# Side-chain swaps in a minibinder against an EF-hand domain-containing protein

The target was an EF-hand domain-containing protein from Ruegeria arenilitoris.

Target sequence: MAFGKDGPLIKRSIKELLEKAGLEDDGLLDESEFIKILMHASAQRFGMAIELFFGATGIAKKYESQRLSIEHFAEGYYERMNCDDALNPFLSHDWRSIDTTIAMDRHIKESRQIRRRPRQS

Starting binder sequence: MLSIEELKEELELIEVFHEVLSRIFKEFGASSHSKDDFDDFFDFLKRRKRRLNRKVRRMFKKKKK

The predicted pose of the binder on its target:
């Protein structure tokens, strides 16, 4: 099942989530280029796209922003993937060349196997 | 830093995401591939909510003492 076939679903989900979260996007989520970046960053997985969106909305709220921006997505991606800026698809004009599947697979594996806090005991 | 307002806002965000995505999954998520993707995200939400609730309990214990 290709993520691109679920494009209308992802867009509807994000717009509804924005409304209920009280955030505006100033047309960011209507830009086809941004949606392609989000799909690429999520390695074409719907649930991962939503997790990245959740992170971005949390950052926007933390900064008391009324508007969701691509910088919020960039920071949320960094928090989850711990990547260099050059490997962050929300920061690079050459985002199509970035291989996001390895970082995403690692993130998913770690999320499923977390039973203890690695940094606290 | 721990702020009760920040914790409340994130808990509200978790509930909003859960409500919207549960409805949308019900409408469109009959495919087994979509179910796996939603299961990963819902597990993330469950873990995050549990962590935040624990922080809230600690804050209320401090206030009661």
């Amino acid at each position: 099942m290709a993520f691109g076939k679920d494009g209308p679903l992802i867009k509807r989900s994000i717009k509804e989530l924005l409304e209920k979260a009280g955030l505006e996007d100033d047309g960011l989520l209507d830009e086809s280029e941004f949606i392609k970046i989000l799909m690429h960053a999520s390695a074409q997985r719907f649930g991962m796209a939503i997790e990245l969106f959740f992170g971005a909305t949390g950052i926007a709220k933390k900064y008391e922003s009324q508007r969701l921006s691509i910088e919020h997505f960039a920071e949320g991606y960094y928090e989850r993937m711990n990547c260099d800026d050059a490997l962050n698809p929300f920061l690079s004009h050459d985002w199509r060349s970035i291989d996001t599947t390895i970082a995403m697979d690692r993130h998913i594996k770690e999320s499923r196997q977390i039973r203890r806090r690695p940094r606290q005991s | 830093m721990l702020s009760i307002e920040e914790l409340k806002e994130e808990l509200e965000l978790i509930e909003v995401f859960h409500e919207v995505l549960s409805r949308i999954f019900k409408e469109f998520g009959a495919s087994s591939h979509s179910k796996d993707d939603f299961d990963d995200f819902f597990d993330f939400l469950k873990r995050r909510k549990r962590r935040l609730n624990r922080k809230v309990r600690r804050m209320f214990k401090k206030k009661k003492k």

All structures and changes in binding were computed predictions, and none was checked by experiment.

## V16→I and S34→H

Together, V16→I and S34→H were predicted to render the binder more potent than the starting design. On the binder's first helix, I16 lay against target K20, as valine had. On the second, H34 packed against and hydrogen-bonded to target D6, which serine had only grazed. Neither swap could be credited alone. This mutant became the template, the best design so far and the basis for further swaps.

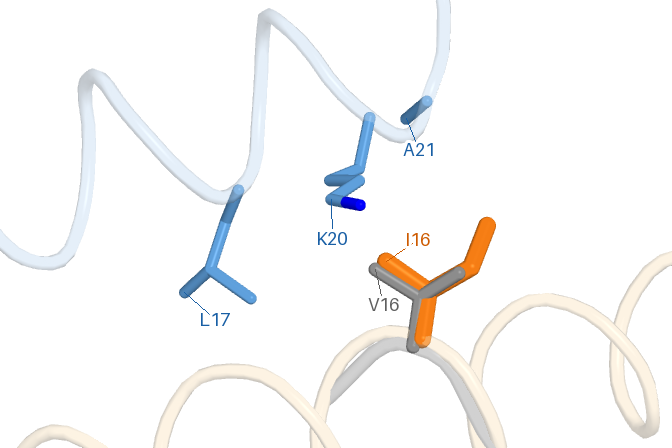
V16→I near target L17, K20 and A21, with the old side chain gray, the new one orange and target residues blue. Dashes in these pictures mark polar contacts in a single prediction; the text goes by what most predictions agree on, which may be fewer bonds.

## F17→Y and E27→N

The F17→Y, E27→N mutant was modelled as a far worse binder than the template. Binder F17 had nestled among target L17, I50, F53 and F54, while E27 had formed a salt bridge with target R12. The mutant could not be placed reliably on the target, so its contacts offered no explanation.

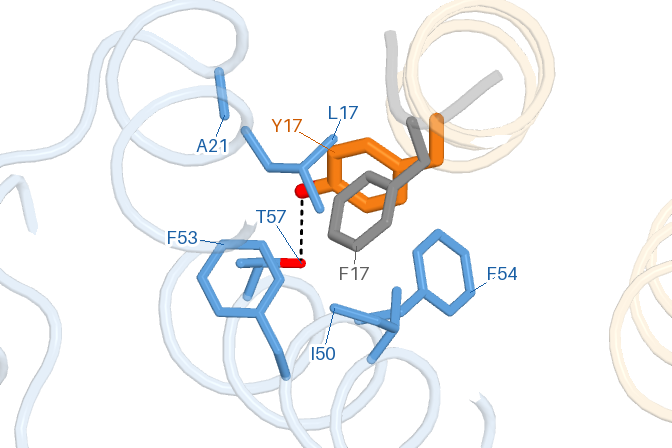
F17→Y among target L17, I50, F53 and F54.

## F17→I

The F17→I mutant was expected to bind more weakly than the template. Isoleucine retained target L17 and F54 but lost I50 and F53, and binder F44 and L45 lost contact with target F54. Despite gains elsewhere, the smaller, branched side chain apparently filled this hydrophobic patch less well.

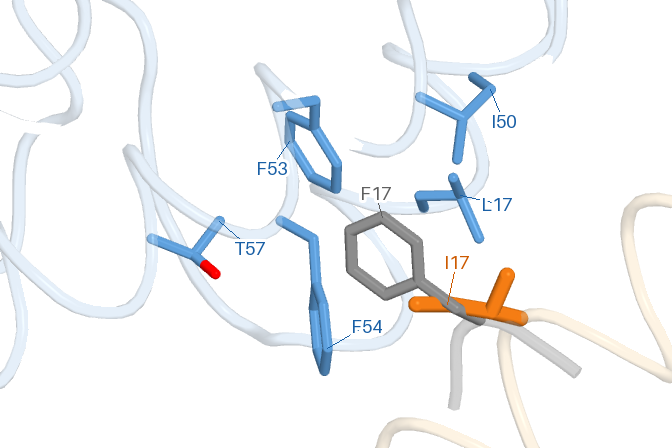
F17→I beside target L17, I50, F53 and F54.

## L21→F

In the predictions, L21→F made the binder more potent than the template. Leucine had rested on target L17, whereas phenylalanine also reached I14, I50 and F53. The larger ring probably filled the hydrophobic space beside the first helix more completely, although binder F17 gave up its contact with target I50. The swap was carried forward.

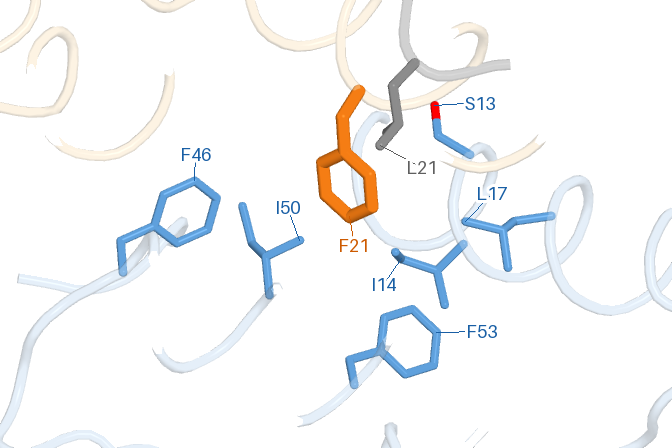
L21→F among target I14, L17, I50 and F53.

## F28→K

The F28→K mutant was computed to be a worse binder than the template. Late in the first helix, phenylalanine had packed against target F3 and D6. Lysine formed a salt bridge with D6 and touched target L9, which binder E27 lost. The charge pair seemingly could not replace the aromatic packing.

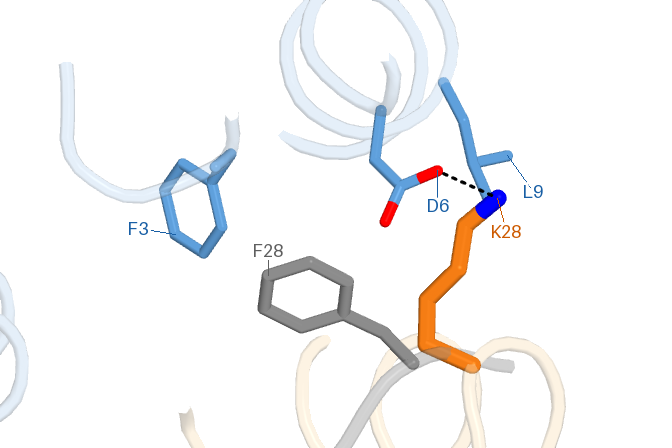
F28→K near target F3, D6 and L9.

## E10→Q

With E10→Q, the binder was expected to hold the target more tightly than the template did. Glutamate had merely brushed target F54, while glutamine hydrogen-bonded to the backbone of target G58. An amide can donate a hydrogen bond where a carboxylate cannot, which may explain the gain. This first-helix swap joined the template.

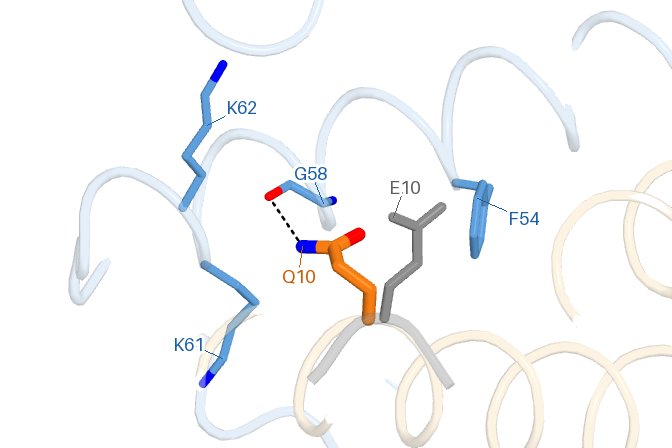
E10→Q near target F54, G58, K61 and K62.

## F21→W and R23→L

F21→W with R23→L was predicted to leave the binder less potent than the template. Tryptophan kept target I50 but exchanged L17 for F46. Leucine abolished the salt bridge between binder R23 and target E16 and found no lasting partner. Either an oversized ring or the missing charge pair could have been responsible.

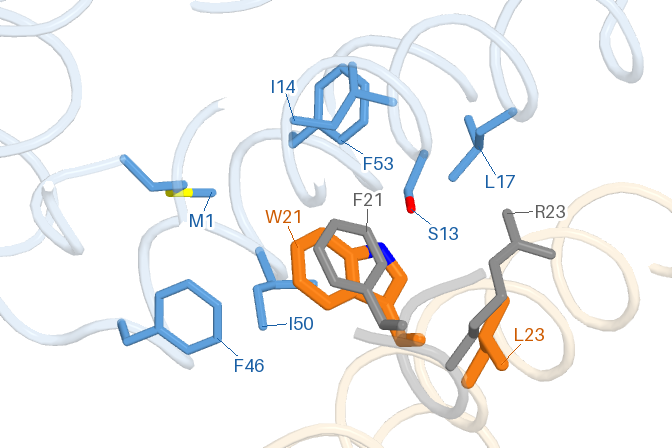
F21→W and R23→L, with target L17, F46 and I50.

## F42→L

The F42→L mutant was modelled as a poorer binder than the template. Neither side chain at this second-helix position steadily touched the target, though binder I16 lost its contact with target A21. The contacts did not clearly explain the result; the ring may have supported the binder's own fold.

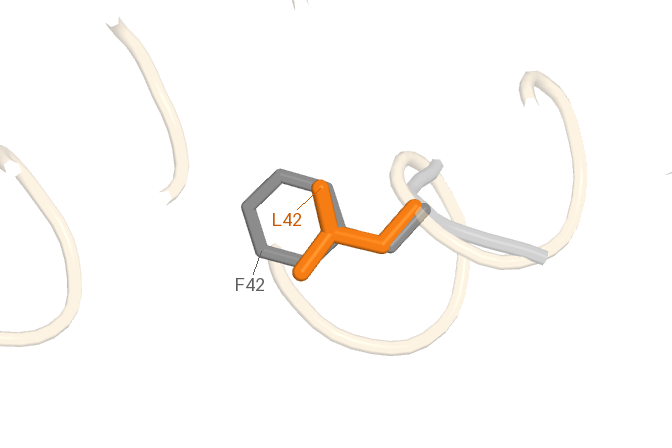
F42→L, with no target residue close enough to be drawn.

## F41→Y and R47→A

The F41→Y, R47→A mutant was expected to bind far more weakly than the template. From the second helix, F41 had packed against target I50, E51 and F54; tyrosine kept only I50, and binder Q10 lost its hydrogen bond. Alanine removed a positive charge near target R115, which should have eased repulsion. A poorly accommodated tyrosine hydroxyl was thus the likelier cause, though it was not isolated.

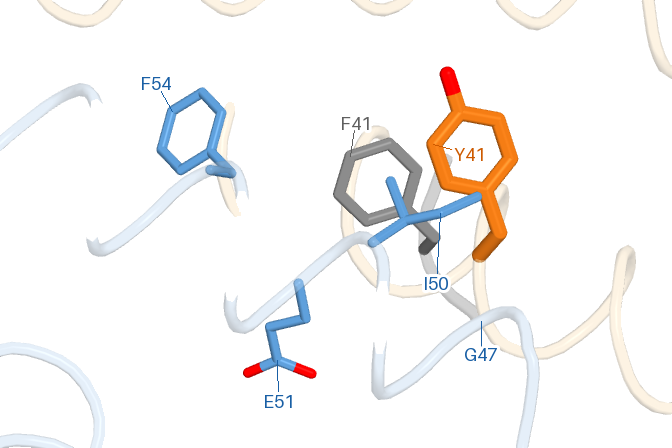
F41→Y beside target G47, I50, E51 and F54.

## E6→Q and K65→Q

E6→Q and K65→Q together raised the binder's predicted potency above the template's. Early in the first helix, Q6 hydrogen-bonded to the backbone of target K62, where glutamate had made no stable contact. The binder's terminal residue 65 had no steady partner in either form. The new bond was a plausible cause, but the swaps were not separated, and both entered the template.

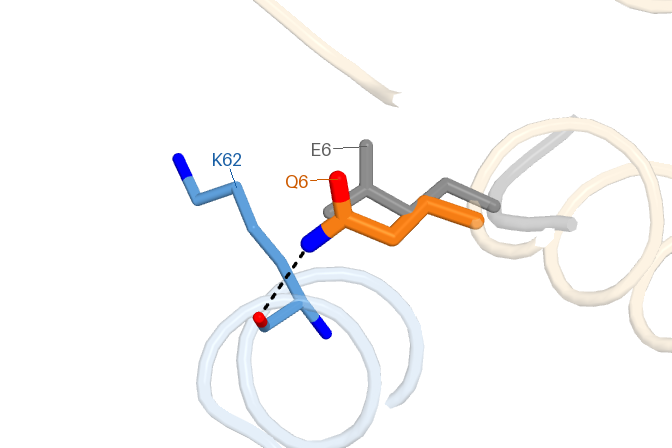
E6→Q beside target K62.

## I24→S

The I24→S mutant was computed to be a worse binder than the template. Isoleucine on the first helix had packed against target S13, and serine hydrogen-bonded to it instead. That bond, which must compete with water, was probably worth less than the nonpolar bulk it replaced.

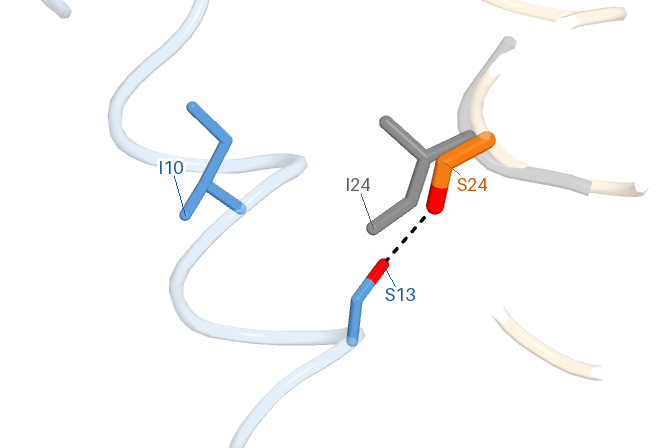
I24→S near target I10 and S13.

## D37→S

The D37→S mutant was expected to bind about as tightly as the template. Aspartate on the second helix had hydrogen-bonded to the backbone of target F46 and rested against G47; serine bonded to the G47 backbone. One backbone bond apparently substituted for another, and the template kept D37.

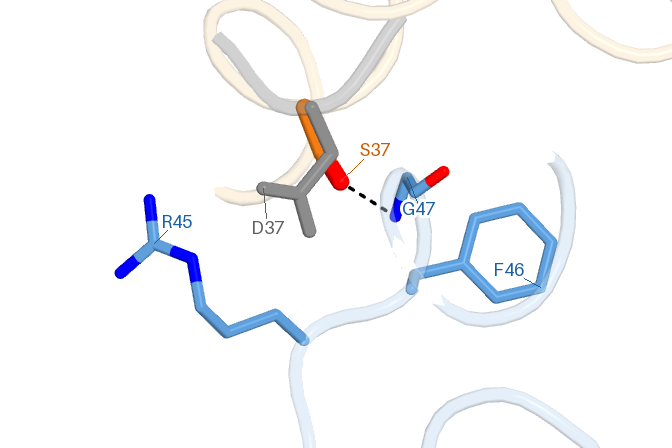
D37→S beside target R45, F46 and G47.

## F17→Y and G29→E

F17→Y combined with G29→E was predicted to render the binder less potent than the template. Tyrosine added hydrogen bonds to target T57 and the backbone of F53 and F54, but lost I50. Binder position 29, in a loop, made no steady target contact before or after. Burying a hydroxyl may have been costly, as may removing a flexible glycine from the loop.

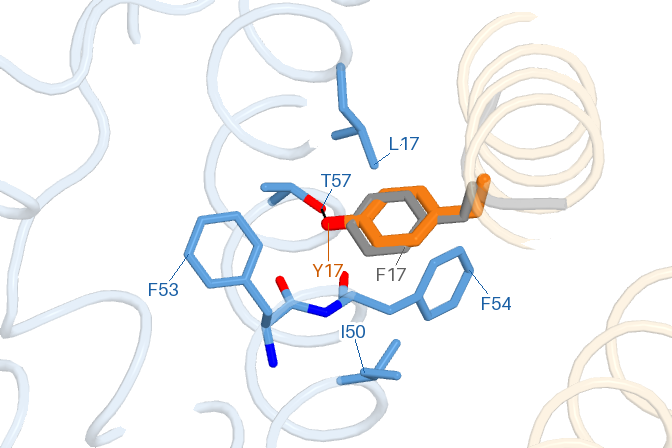
F17→Y among target I50, F53, F54 and T57.

## E19→D and F41→Y

The E19→D, F41→Y mutant was modelled as a far worse binder than the template. Binder D19 preserved the salt bridge to target K20 and no longer crowded the like charge of target E16. Binder Y41 again kept target I50 while losing E51 and F54. The repeated loss implicated tyrosine, although it was never tested alone.

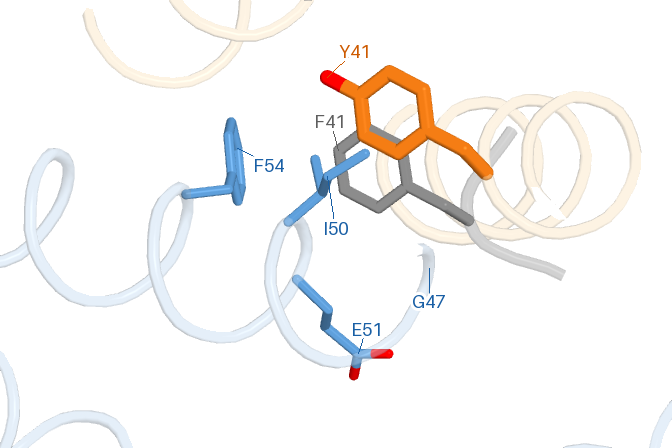
F41→Y near target I50, E51 and F54.

## K63→L

The K63→L mutant was expected to bind roughly as tightly as the template. Neither residue, at the far end of the second helix, made lasting contact with the target, which probably explained the indifference. Binder R47 moved near the like-charged target R115 without evident cost. The swap was not retained.

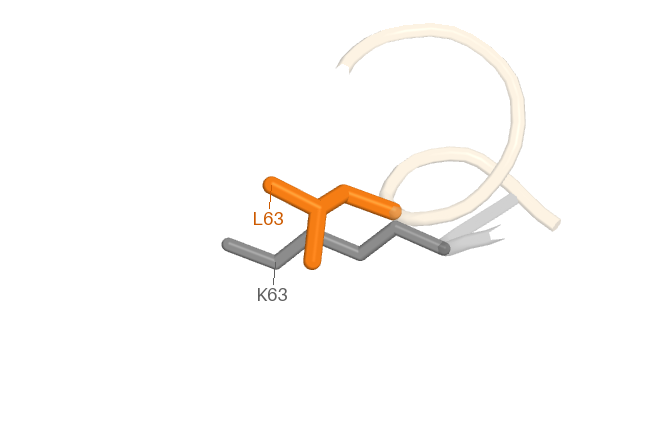
K63→L, with no target residue near enough to be shown.

## F17→L and R48→W

F17→L with R48→W left the binder's predicted potency far below the template's. Binder F17 had contacted target L17, I50, F53, F54 and T57, and binder R48 had leaned on target F54. No trustworthy arrangement of the mutant complex emerged, so the harm could not be divided between the lost ring and the added tryptophan.

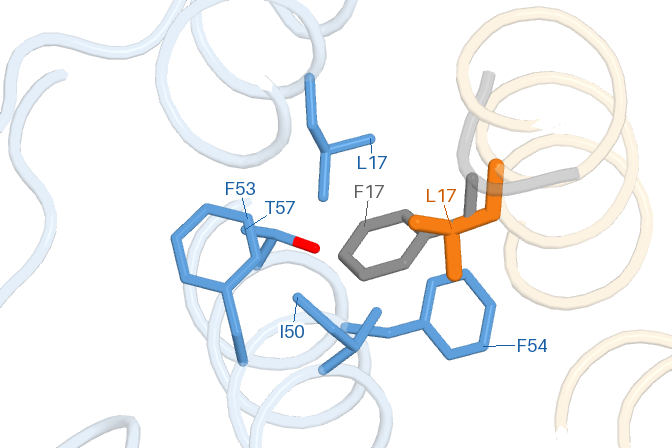
F17→L among target L17, I50, F53, F54 and T57.

## R48→Y

The R48→Y mutant was computed to be about as good a binder as the template. Tyrosine lay against target F54 just as arginine had, suggesting that either a ring or a long aliphatic stem could supply this second-helix contact. The template kept arginine.

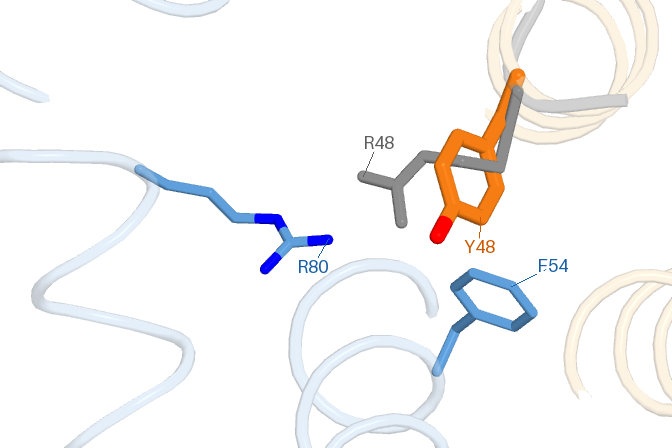
R48→Y near target F54 and R80.

## R47→T

With R47→T, binding was expected to be about as tight as the template's. Arginine had only skimmed target S111 and I114, and threonine was similarly marginal against I114 and R115. This peripheral position seemed to contribute little, and the swap was not adopted.

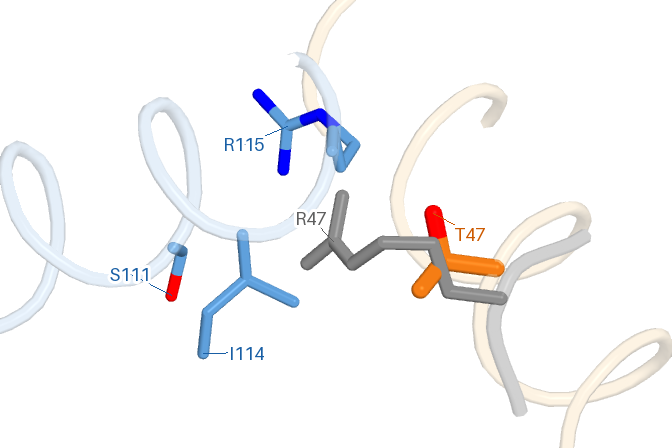
R47→T near target S111, I114 and R115.

## The resulting design

The best design overall carried E6→Q, E10→Q, V16→I, L21→F, S34→H and K65→Q. Its interface was modelled with confidence, and it was predicted to bind far better than the starting design.

Final binder sequence: MLSIEQLKEQLELIEIFHEVFSRIFKEFGASSHHKDDFDDFFDFLKRRKRRLNRKVRRMFKKKKQ

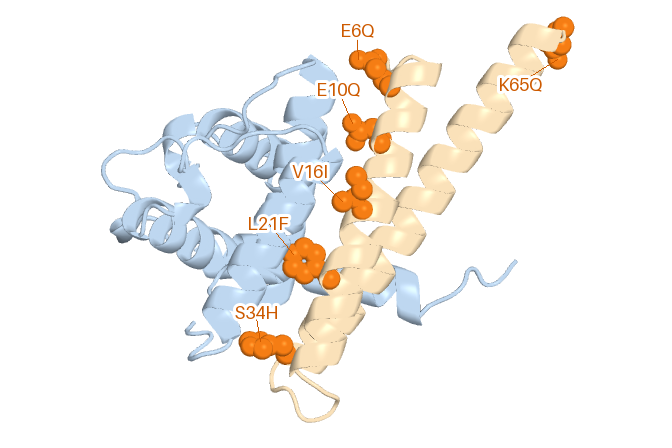
The final complex, with the target pale blue, the binder pale orange and side chains that differ from the start as orange spheres.

## What the predictions favored

The predictions favored phenylalanine at binder positions 17, 21 and 41, together covering the target's hydrophobic I14, L17, I50, F53 and F54. Binder L13, I14, F44 and L45 added packing around target F54. Nonpolar I24 and F28 fared better than the polar replacements tried, and F42 was worth keeping despite lacking a steady target contact.

Around this core, the favored binder had glutamines at 6 and 10 bonding to the backbone of target K62 and G58. Binder E19, R23 and D40 paired with target K20, E16 and R112, respectively. Binder I16 and H34 were favored as a pair, although only I16 kept steady contacts in the final complex. Positions 37, 47, 48 and 63 tolerated the single swaps tried.

The predictions disfavored an aliphatic residue at binder position 17, and every mutant carrying tyrosine at 17 or 41 or tryptophan at 21, though these aromatic swaps always had a companion. They also argued against trading nonpolar packing for a new hydrogen bond or salt bridge.